The target is an ATP-binding protein from Archaea.

Target sequence: MKIIFIRGLPGTGKTAVAEILKTKLPNSELISVDNFKLKSMSKGKDFKTAKNFAYNETLKKLYKFNLMKKDYCIVEELICEEEFLKKLYEFINKTNADHYWFRVMRKLKDLLEVESKRDRKIKNTVEDFNKLKEDTEALKIQGEYLIKNDDLDLTANKILNFLR

Starting binder sequence: MKEKEVKKLIKELKKIAEEGDGKKFDKLFDKIINELLDMKDHPNPIAFFDEVFDAQEVFYEQFFDKYSKKSDKKKKKKKKKKKR

Computed backbone of the complex, before any changes:
């Protein structure tokens, strides 16, 4: 199984890119880690509990898809957490899965514009985005390919060409 | 390893999860995952992964329950000092 990891800040379009890849890759699965966090928090769990639930569900799905002989698995998440990265590499080492890391990026002004249009009580500030960027960059991932997401189809095609 | 032995280890893992012992849990969890990946004599090992990850969810709940109670005690202590 080939695993395509896509990380990026809120508003970078990482989810949309991952969805395009799923439509183009045969025998593939998509894991949107943040959806598990949202599901757990909607049941009244705190963020730390919701995060650990999401990581647990992601790893469970990865093991199941590996046993089902899926050809591709796309995993999209912010990934600021060294603990989760360690667990992902444990899975990779146990299964001998091929893996690829991509970081989808956009200019801060574009992230703030997307955030201003969201219907949310609490919105990310410039300071929040800067901290998320710092935390993301502090976590070094060997072989991570950086992509500016100016066009969704172009970004998806760059990732597809990298797999070939 | 035979299916009966894996079931014994999963039962032990569930016990350790309820105790909240992170070191024992991590060691046994890793062992069970490796055995399930190499389990060629069972037609459908996928169901055992559900049980193993259910035990991990219980472990996290027990760990966070203990941690949350400790944090609440610290918050109450700080509020009392500020009022005096």
């Amino acid at each position: 199984m080939k695993i395509i990891f896509i990380r990026g800040l809120p508003g970078t379009g990482k989810t949309a890119v991952a969805e395009i890849l799923k439509t183009k890759l045969p025998n593939s699965e998509l894991i949107s880690v943040d959806n598990f966090k949202l599901k757990s928090m909607s049941k009244g769990k705190d963020f730390k509990t919701a995060k650990n639930f999401a990581y647990n569900e992601t790893l469970k799905k990865l093991y199941k898809f590996n046993l089902m002989k899926k050809d591709y698995c796309i995993v999209e998440e912010l990934i600021c957490e060294e603990e989760f990265l360690k667990k992902l590499y444990e899975f990779i080492n146990k299964t001998n899965a091929d893996h690829y890391w991509f970081r989808v990026m956009r200019k801060l002004k574009d992230l703030l514009e997307v955030e201003s249009k969201r219907d949310r009580k609490i919105k990310n500030t410039v300071e929040d985005f800067n901290k998320l960027k710092e935390d993301t960059e502090a976590l070094k991932i060997q072989g991570e390919y950086l992509i500016k997401n100016d066009d969704l189809d172009l970004t998806a095609n760059k990732i597809l060409n990298f797999l070939r | 390893m035979k299916e009966k032995e894996v079931k014994k280890l999963i039962k032990e893992l569930k016990k350790i999860a309820e105790e909240g012992d992170g070191k024992k849990f991590d060691k046994l969890f890793d062992k069970i995952i490796n055995e399930l990946l190499d389990m060629k004599d069972h037609p459908n090992p996928i169901a055992f992964f559900d049980e193993v990850f259910d035990a991990q969810e219980v472990f996290y709940e027990q760990f966070f329950d203990k941690y949350s109670k400790k944090s609440d005690k610290k918050k109450k202590k700080k509020k009392k000092k500020k009022k005096r």

All structures and effects on binding described here are computed predictions, not measurements.

## Mutant 1: Ile16Leu and Ile46Leu

Ile16, in the binder's first helix, makes no lasting contact with the target, while Ile46, in the third, rests against target Lys64 and Leu67. The double mutant is predicted to be a stronger binder than the starting sequence. Leu16 remains uninvolved, but Leu46 also reaches target Met68, and binder Pro45 meets target Leu67. Leucine branches farther from the backbone and may cover this nonpolar patch better, although neither mutation is tested alone. This mutant becomes the parent sequence.

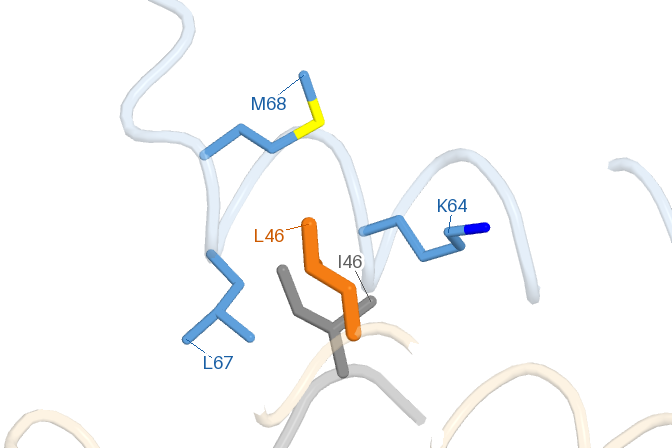
Ile46Leu beside target Lys64, Leu67 and Met68, with the old side chain in gray, the new one in orange and target residues in blue. In every panel, a dashed line is a polar contact in that particular model; a bond that most other predictions lack is treated as absent in the text.

## Mutant 2: Asn34Gln and Phe53Glu

Asn34, in the binder's second helix, hydrogen-bonds to target Lys94. Phe53, in the third, lies against target Asn56, Leu59, Lys60 and Tyr63, with a backbone hydrogen bond to Asn56. According to the prediction, this mutant binds far worse than the parent sequence. No reliable arrangement of the complex emerges. A carboxylate is probably a poor substitute for a ring in this largely nonpolar site, though Asn34Gln may also contribute.

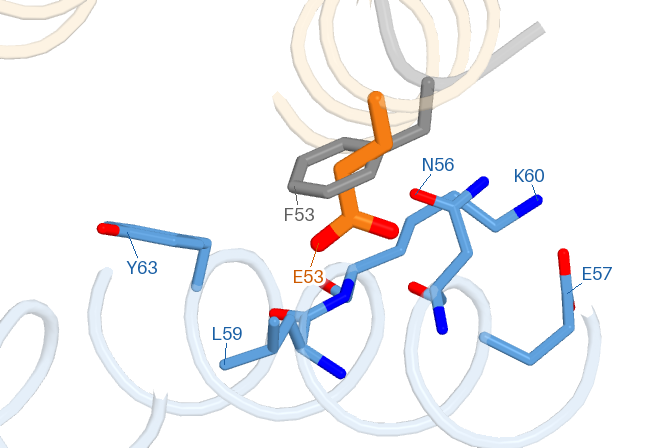
Phe53Glu overlaid on the earlier pose, with target Asn56, Glu57, Leu59, Lys60 and Tyr63.

## Mutant 3: Gln56Lys

Gln56, in the binder's third helix, leans on target Asn56. The computed affinity of the Gln56Lys mutant comes out about even with that of the parent sequence, which is retained. The lysine keeps the contact but brings its positive charge near target Lys87, while binder Glu57 gains a hydrogen bond to target Asn56. These effects may offset each other.

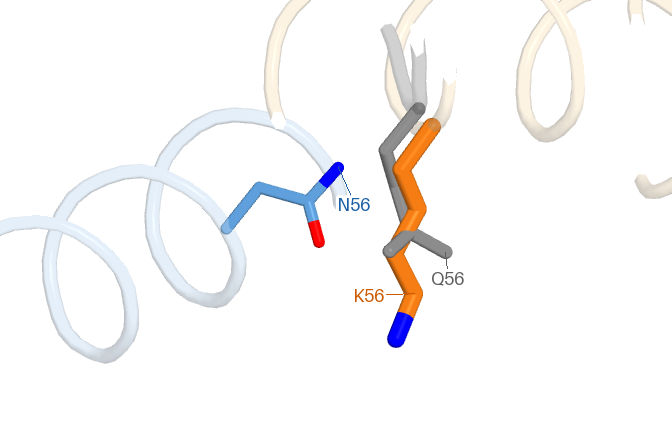
Gln56Lys next to target Asn56.

## Mutant 4: Phe53Trp and Glu61Met

Binder Phe53 sits among target Asn56, Leu59, Lys60 and Tyr63, and binder Glu61, farther along the same helix, grazes target Lys45. Consider Phe53Trp with Glu61Met, a pair that tends to worsen predicted binding relative to the parent sequence. The binder's placement becomes uncertain. The indole may be too large for the site, or removing an acid near a lysine may be costly; the two cannot be separated here.

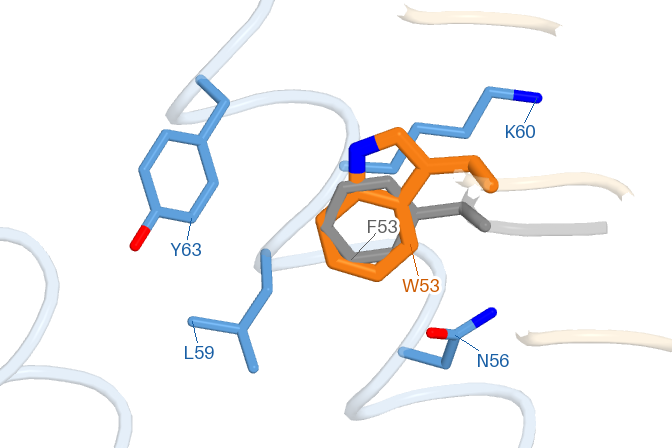
Phe53Trp among target Asn56, Leu59, Lys60 and Tyr63.

## Mutant 5: Pro45Leu and Asp50Gln

Early in the binder's third helix, Pro45 touches target Leu67 and Asp50 forms a salt bridge with target Lys64. This mutant is expected to be a far weaker binder than the parent sequence. It has no dependable docked structure. Neutral glutamine cannot supply the salt bridge, which is a plausible cause, but the bulkier leucine could share the blame.

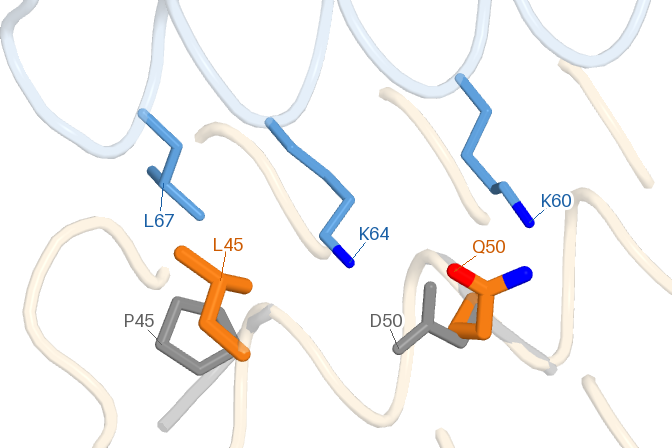
Pro45Leu and Asp50Gln overlaid on the earlier pose, with target Lys60, Lys64 and Leu67.

## Mutant 6: Leu37Ile

Leu37, in the binder's second helix, nestles against target Tyr63, Lys94 and Thr95. The prediction has the Leu37Ile mutant binding far worse than the parent sequence. The complex can no longer be modelled with confidence. Since the two residues are isomers, shape is the likely issue: isoleucine branches beside the backbone and may not fill the space that leucine's forked tip occupies.

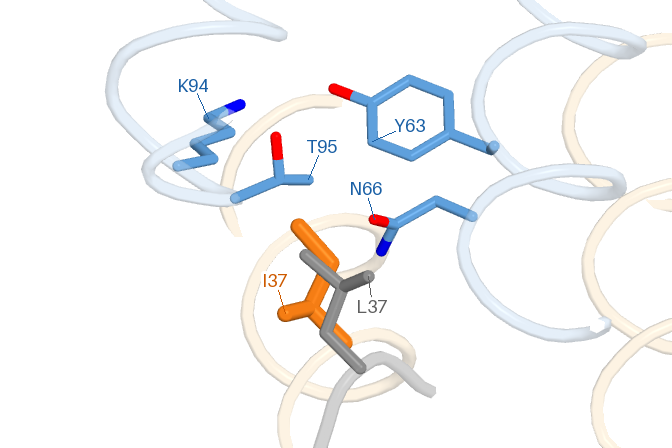
Leu37Ile with target Tyr63, Asn66, Lys94 and Thr95.

## Mutant 7: Tyr60Trp

Tyr60, in the binder's third helix, hydrogen-bonds to target Lys87. Set against the parent sequence, the predicted affinity of the Tyr60Trp mutant is about level, and the mutation is not kept. Tryptophan gives up that bond and lies against target Asn52. Either the new contact compensates or the bond is worth little, as is common for exposed bonds that compete with water.

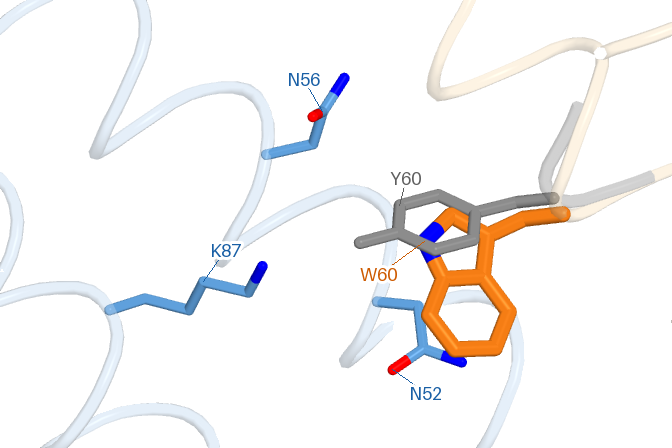
Tyr60Trp near target Asn52, Asn56 and Lys87.

## Mutant 8: Asp54Gln

Asp54, in the binder's third helix, only brushes target Lys60. Consider Asp54Gln, which tends to weaken modelled binding compared with the parent sequence. No trustworthy binding geometry is found. So light a contact hardly explains the result, although an acid may help by attracting the lysines of this target helix from a distance.

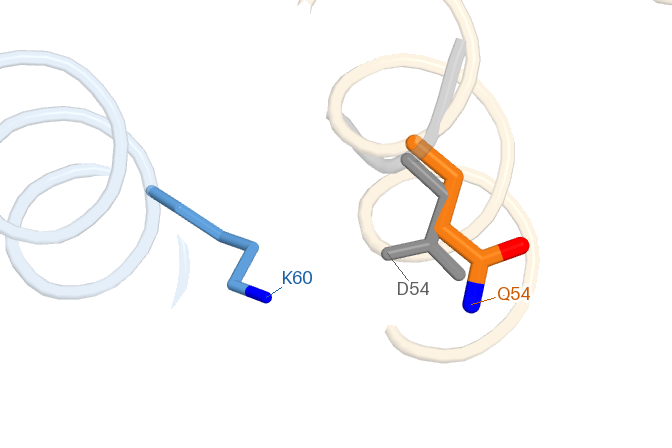
Asp54Gln beside target Lys60.

## Mutant 9: Glu57Asn

Glu57, in the binder's third helix, lies against target Phe53. The Glu57Asn mutant is predicted to be a far stronger binder than the parent sequence. Asparagine keeps that contact and hydrogen-bonds to target Asn56 and Glu57. The binder shifts: its Asp54 forms a salt bridge with target Lys60 while nearing the like-charged target Glu57, and its Pro45 leaves target Leu67. The gain probably comes from replacing an acid near a target acid with a short, neutral amide that can both donate and accept hydrogen bonds. This mutant becomes the parent sequence.

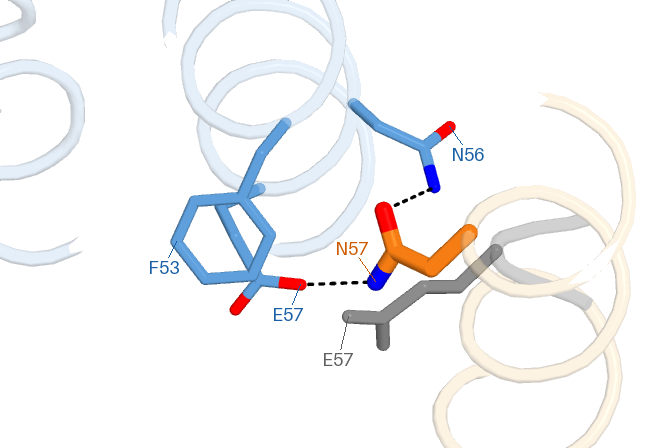
Glu57Asn with target Phe53, Asn56 and Glu57.

## Mutant 10: Phe53Glu

In the shifted complex, binder Phe53 still contacts target Asn56, Leu59, Lys60 and Tyr63. According to the prediction, Phe53Glu on its own makes binding far worse than that of the parent sequence. The binder finds no well-defined position. The mutation is therefore damaging without Asn34Gln, presumably because glutamate loses the ring's nonpolar surface and is costly to strip of water.

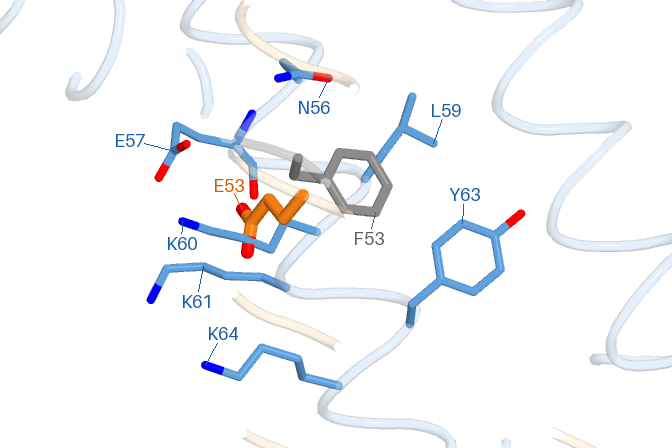
Phe53Glu overlaid on the earlier pose, with target Asn56, Glu57, Leu59, Lys60, Lys61, Tyr63 and Lys64.

## Mutant 11: Phe49Leu and Tyr60Asn

Binder Phe49, in the third helix, contacts target Tyr63 and Leu67, while binder Tyr60 touches target Asn52 and hydrogen-bonds to target Lys87. The computed affinity of this mutant comes out ahead of the parent sequence's. Leu49 keeps the ring's partners and adds target Lys64, whereas Asn60 only skims target Asn52. The binder shifts again, and its Asp54 loses the salt bridge to target Lys60. Smaller side chains may let the helix settle more comfortably, but the credit cannot be assigned to either. Both mutations enter the parent sequence.

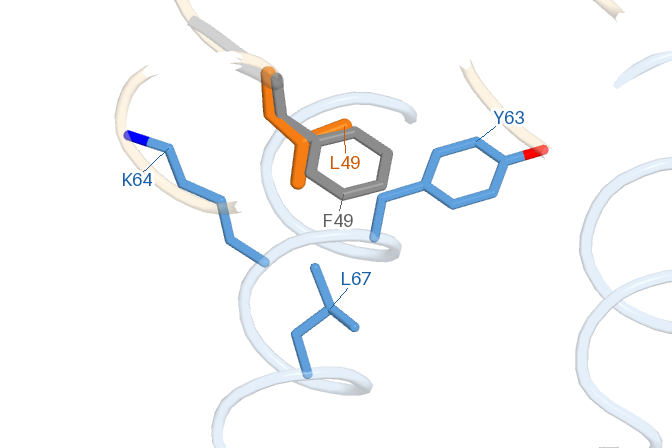
Phe49Leu against target Tyr63, Lys64 and Leu67.

## Mutant 12: Asn57Lys

Binder Asn57 touches target Phe53 and hydrogen-bonds to target Asn56 and Glu57. Consider Asn57Lys, which tends to worsen predicted binding relative to the parent sequence. The lysine makes only glancing contact with target Asn56. Binder Leu49 also parts from target Leu67, and the salt bridges from binder Asp50 to target Lys60 and binder Glu61 to target Lys45 disappear. Although an acid is nearby, the site seems to prefer a short amide to a long side chain of either charge.

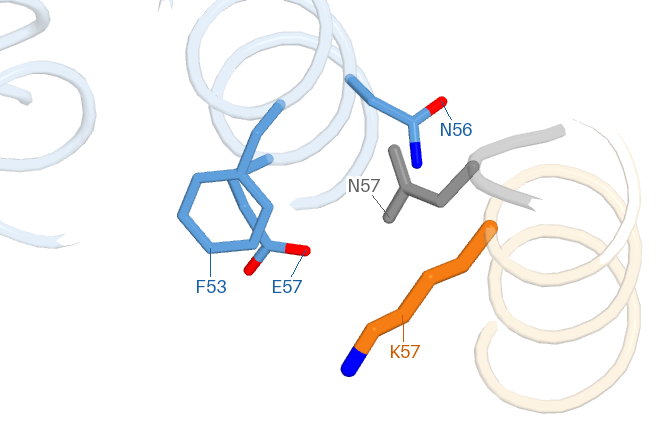
Asn57Lys with target Phe53, Asn56 and Glu57.

## Mutant 13: Leu36Ala and Leu37Phe

In the binder's second helix, Leu36 lightly touches target Leu67, and Leu37 fits against target Tyr63, Lys94 and Thr95. This mutant is modelled as a far weaker binder than the parent sequence. Ala36 makes no lasting contact, and Phe37 keeps Tyr63 and Thr95 but not Lys94. Binder Asp30 and Ile33 lose target Lys94 too, though binder Asp54 regains its salt bridge to target Lys60. The ring may push the helix away from Lys94, consistent with a site sensitive to shape, but Leu36Ala could also matter.

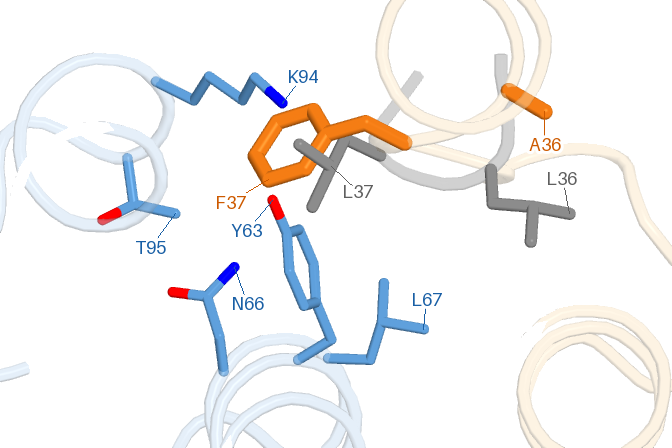
Leu36Ala and Leu37Phe with target Tyr63, Asn66, Leu67, Lys94 and Thr95.

## Mutant 14: Lys75Phe

Lys75, far along the binder's third helix, has no persistent contact with the target. By the prediction, the Lys75Phe mutant binds about as well as the parent sequence, which stays in place. The binder shifts, but the phenylalanine finds no partner either. Added nonpolar surface presumably offers little so far from the interface.

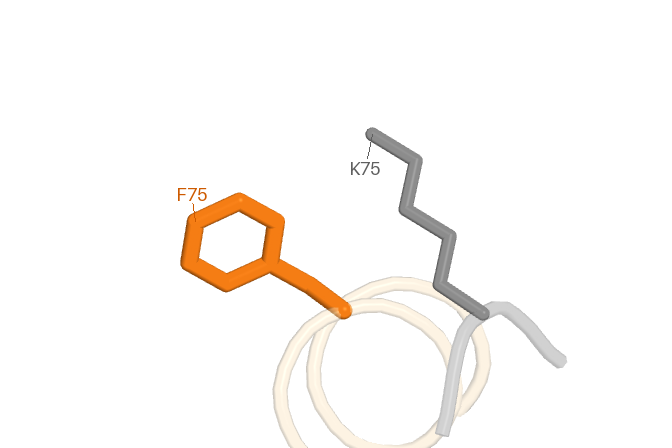
Lys75Phe with the old binder overlaid on the new pose and no target residue close enough to draw.

## Mutant 15: Pro45Val

In the current parent sequence, binder Pro45 is again in contact with target Leu67. The expected affinity of the Pro45Val mutant comes out ahead of the parent's. Valine keeps the contact, and Asp41, in the adjoining binder loop, gains a salt bridge to target Lys69, while binder Leu49 loses target Leu67. Releasing proline's backbone constraint while keeping a compact nonpolar side chain may let the loop approach the target. Leucine here was tried only alongside Asp50Gln, so it offers no clean comparison. Val45 joins the parent sequence.

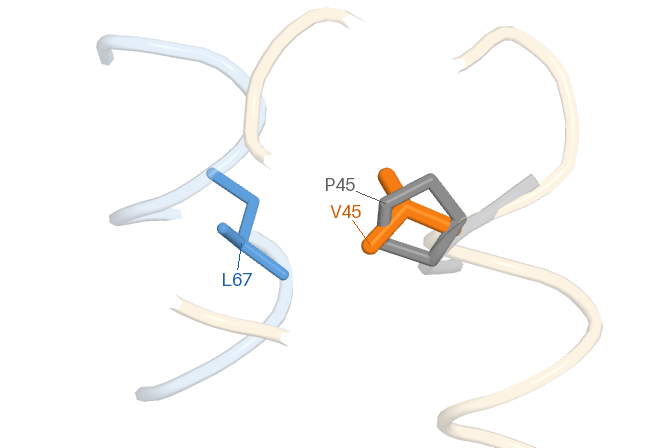
Pro45Val against target Leu67.

## Mutant 16: Asp30Ser and Phe53Glu

Asp30, in the binder's second helix, forms a salt bridge with target Lys94, and binder Phe53 occupies its site among target Asn56, Leu59, Lys60 and Tyr63. Consider Asp30Ser with Phe53Glu, a pair predicted to bind far worse than the parent sequence. Ser30 makes no steady contact, and Glu53 abandons the site for a salt bridge with target Lys64. The binder slides, its Leu36, Leu37 and Leu49 gathering on target Leu67 as its Ile33, Leu46 and Leu49 lose target Lys94, Lys64 and Tyr63, respectively. Given its effect alone, Phe53Glu probably accounts for much of the loss.

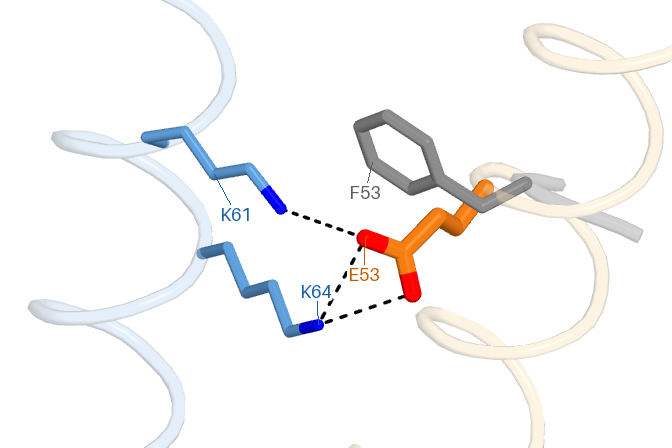
Phe53Glu with target Lys61 and Lys64, the old binder overlaid on the new pose.

## Mutant 17: Gln56Ile

Binder Gln56 still rests on target Asn56. The Gln56Ile mutant is computed to be a far weaker binder than the parent sequence. Isoleucine keeps that contact, but binder Asp50 loses its salt bridge to target Lys64. The contacts do not fully explain so large a drop. Since lysine was tolerated in an earlier parent, the position may need a flexible side chain with a polar tip rather than a branched hydrocarbon.

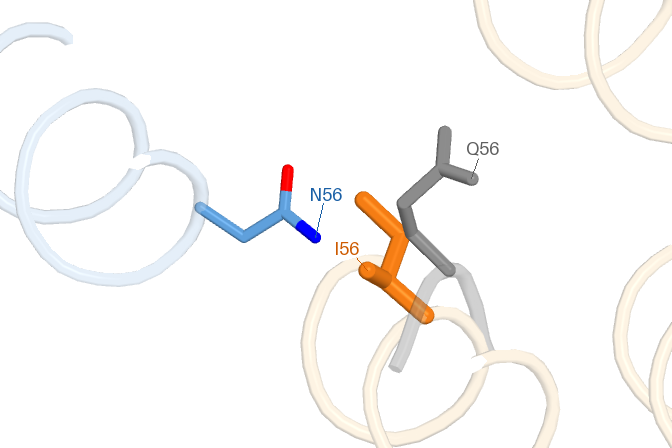
Gln56Ile next to target Asn56.

## Mutant 18: Asp30His

Binder Asp30 pairs its charge with target Lys94. According to the prediction, the Asp30His mutant binds much as the parent sequence does, and it is not adopted. Histidine lies against the lysine without forming a salt bridge, which suggests that simple contact can stand in for charge pairing here.

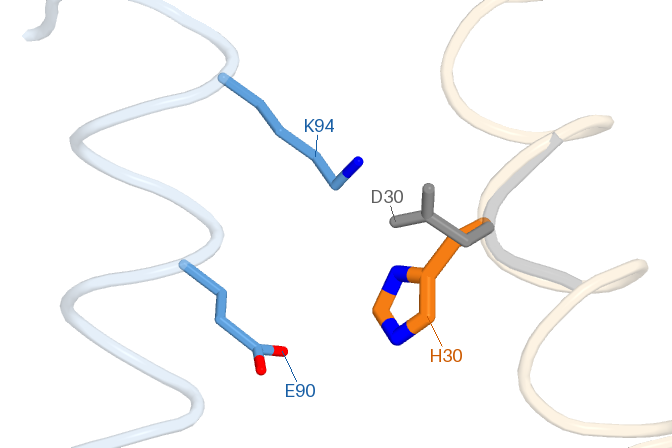
Asp30His near target Glu90 and Lys94.

## The final design and what the target wants

The best design is mutant 15, which carries Ile16Leu, Pro45Val, Ile46Leu, Phe49Leu, Glu57Asn and Tyr60Asn. It is predicted to bind far better than the starting sequence, through a confidently modelled interface.

Final binder sequence: MKEKEVKKLIKELKKLAEEGDGKKFDKLFDKIINELLDMKDHPNVLAFLDEVFDAQNVFNEQFFDKYSKKSDKKKKKKKKKKKR

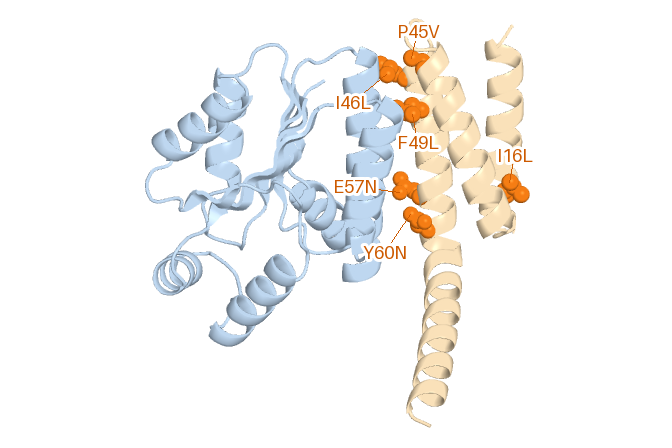
The final complex, with the target in pale blue, the binder in pale orange and side chains that differ from the start as orange spheres.

The predictions favor a nonpolar core around target Tyr63, with binder Phe53 also reaching target Leu59 and binder Leu37 and Ile33 spanning to target Lys94. Beside it, they favor aliphatic residues at binder positions 45, 46 and 49, covering target Lys64, Leu67 and Met68. Binder position 57 does best with a short, neutral amide that bonds to target Asn56 and Glu57, and position 56 with a flexible polar side chain.

Around this core, the favored design sets acids against the target's lysines: binder Asp50 with Lys60 and Lys64, Asp41 with Lys69, and Glu61 with Lys45. Binder Asp54 also appears worth keeping, whereas positions 30, 60 and 75 allow some variation. The predictions disfavor glutamate at binder position 53, isoleucine at 37 or 56, and long charged side chains at 57. Larger rings at 37 or 53 and neutralizing Asp50 also look unfavorable, though each was tried only alongside another mutation.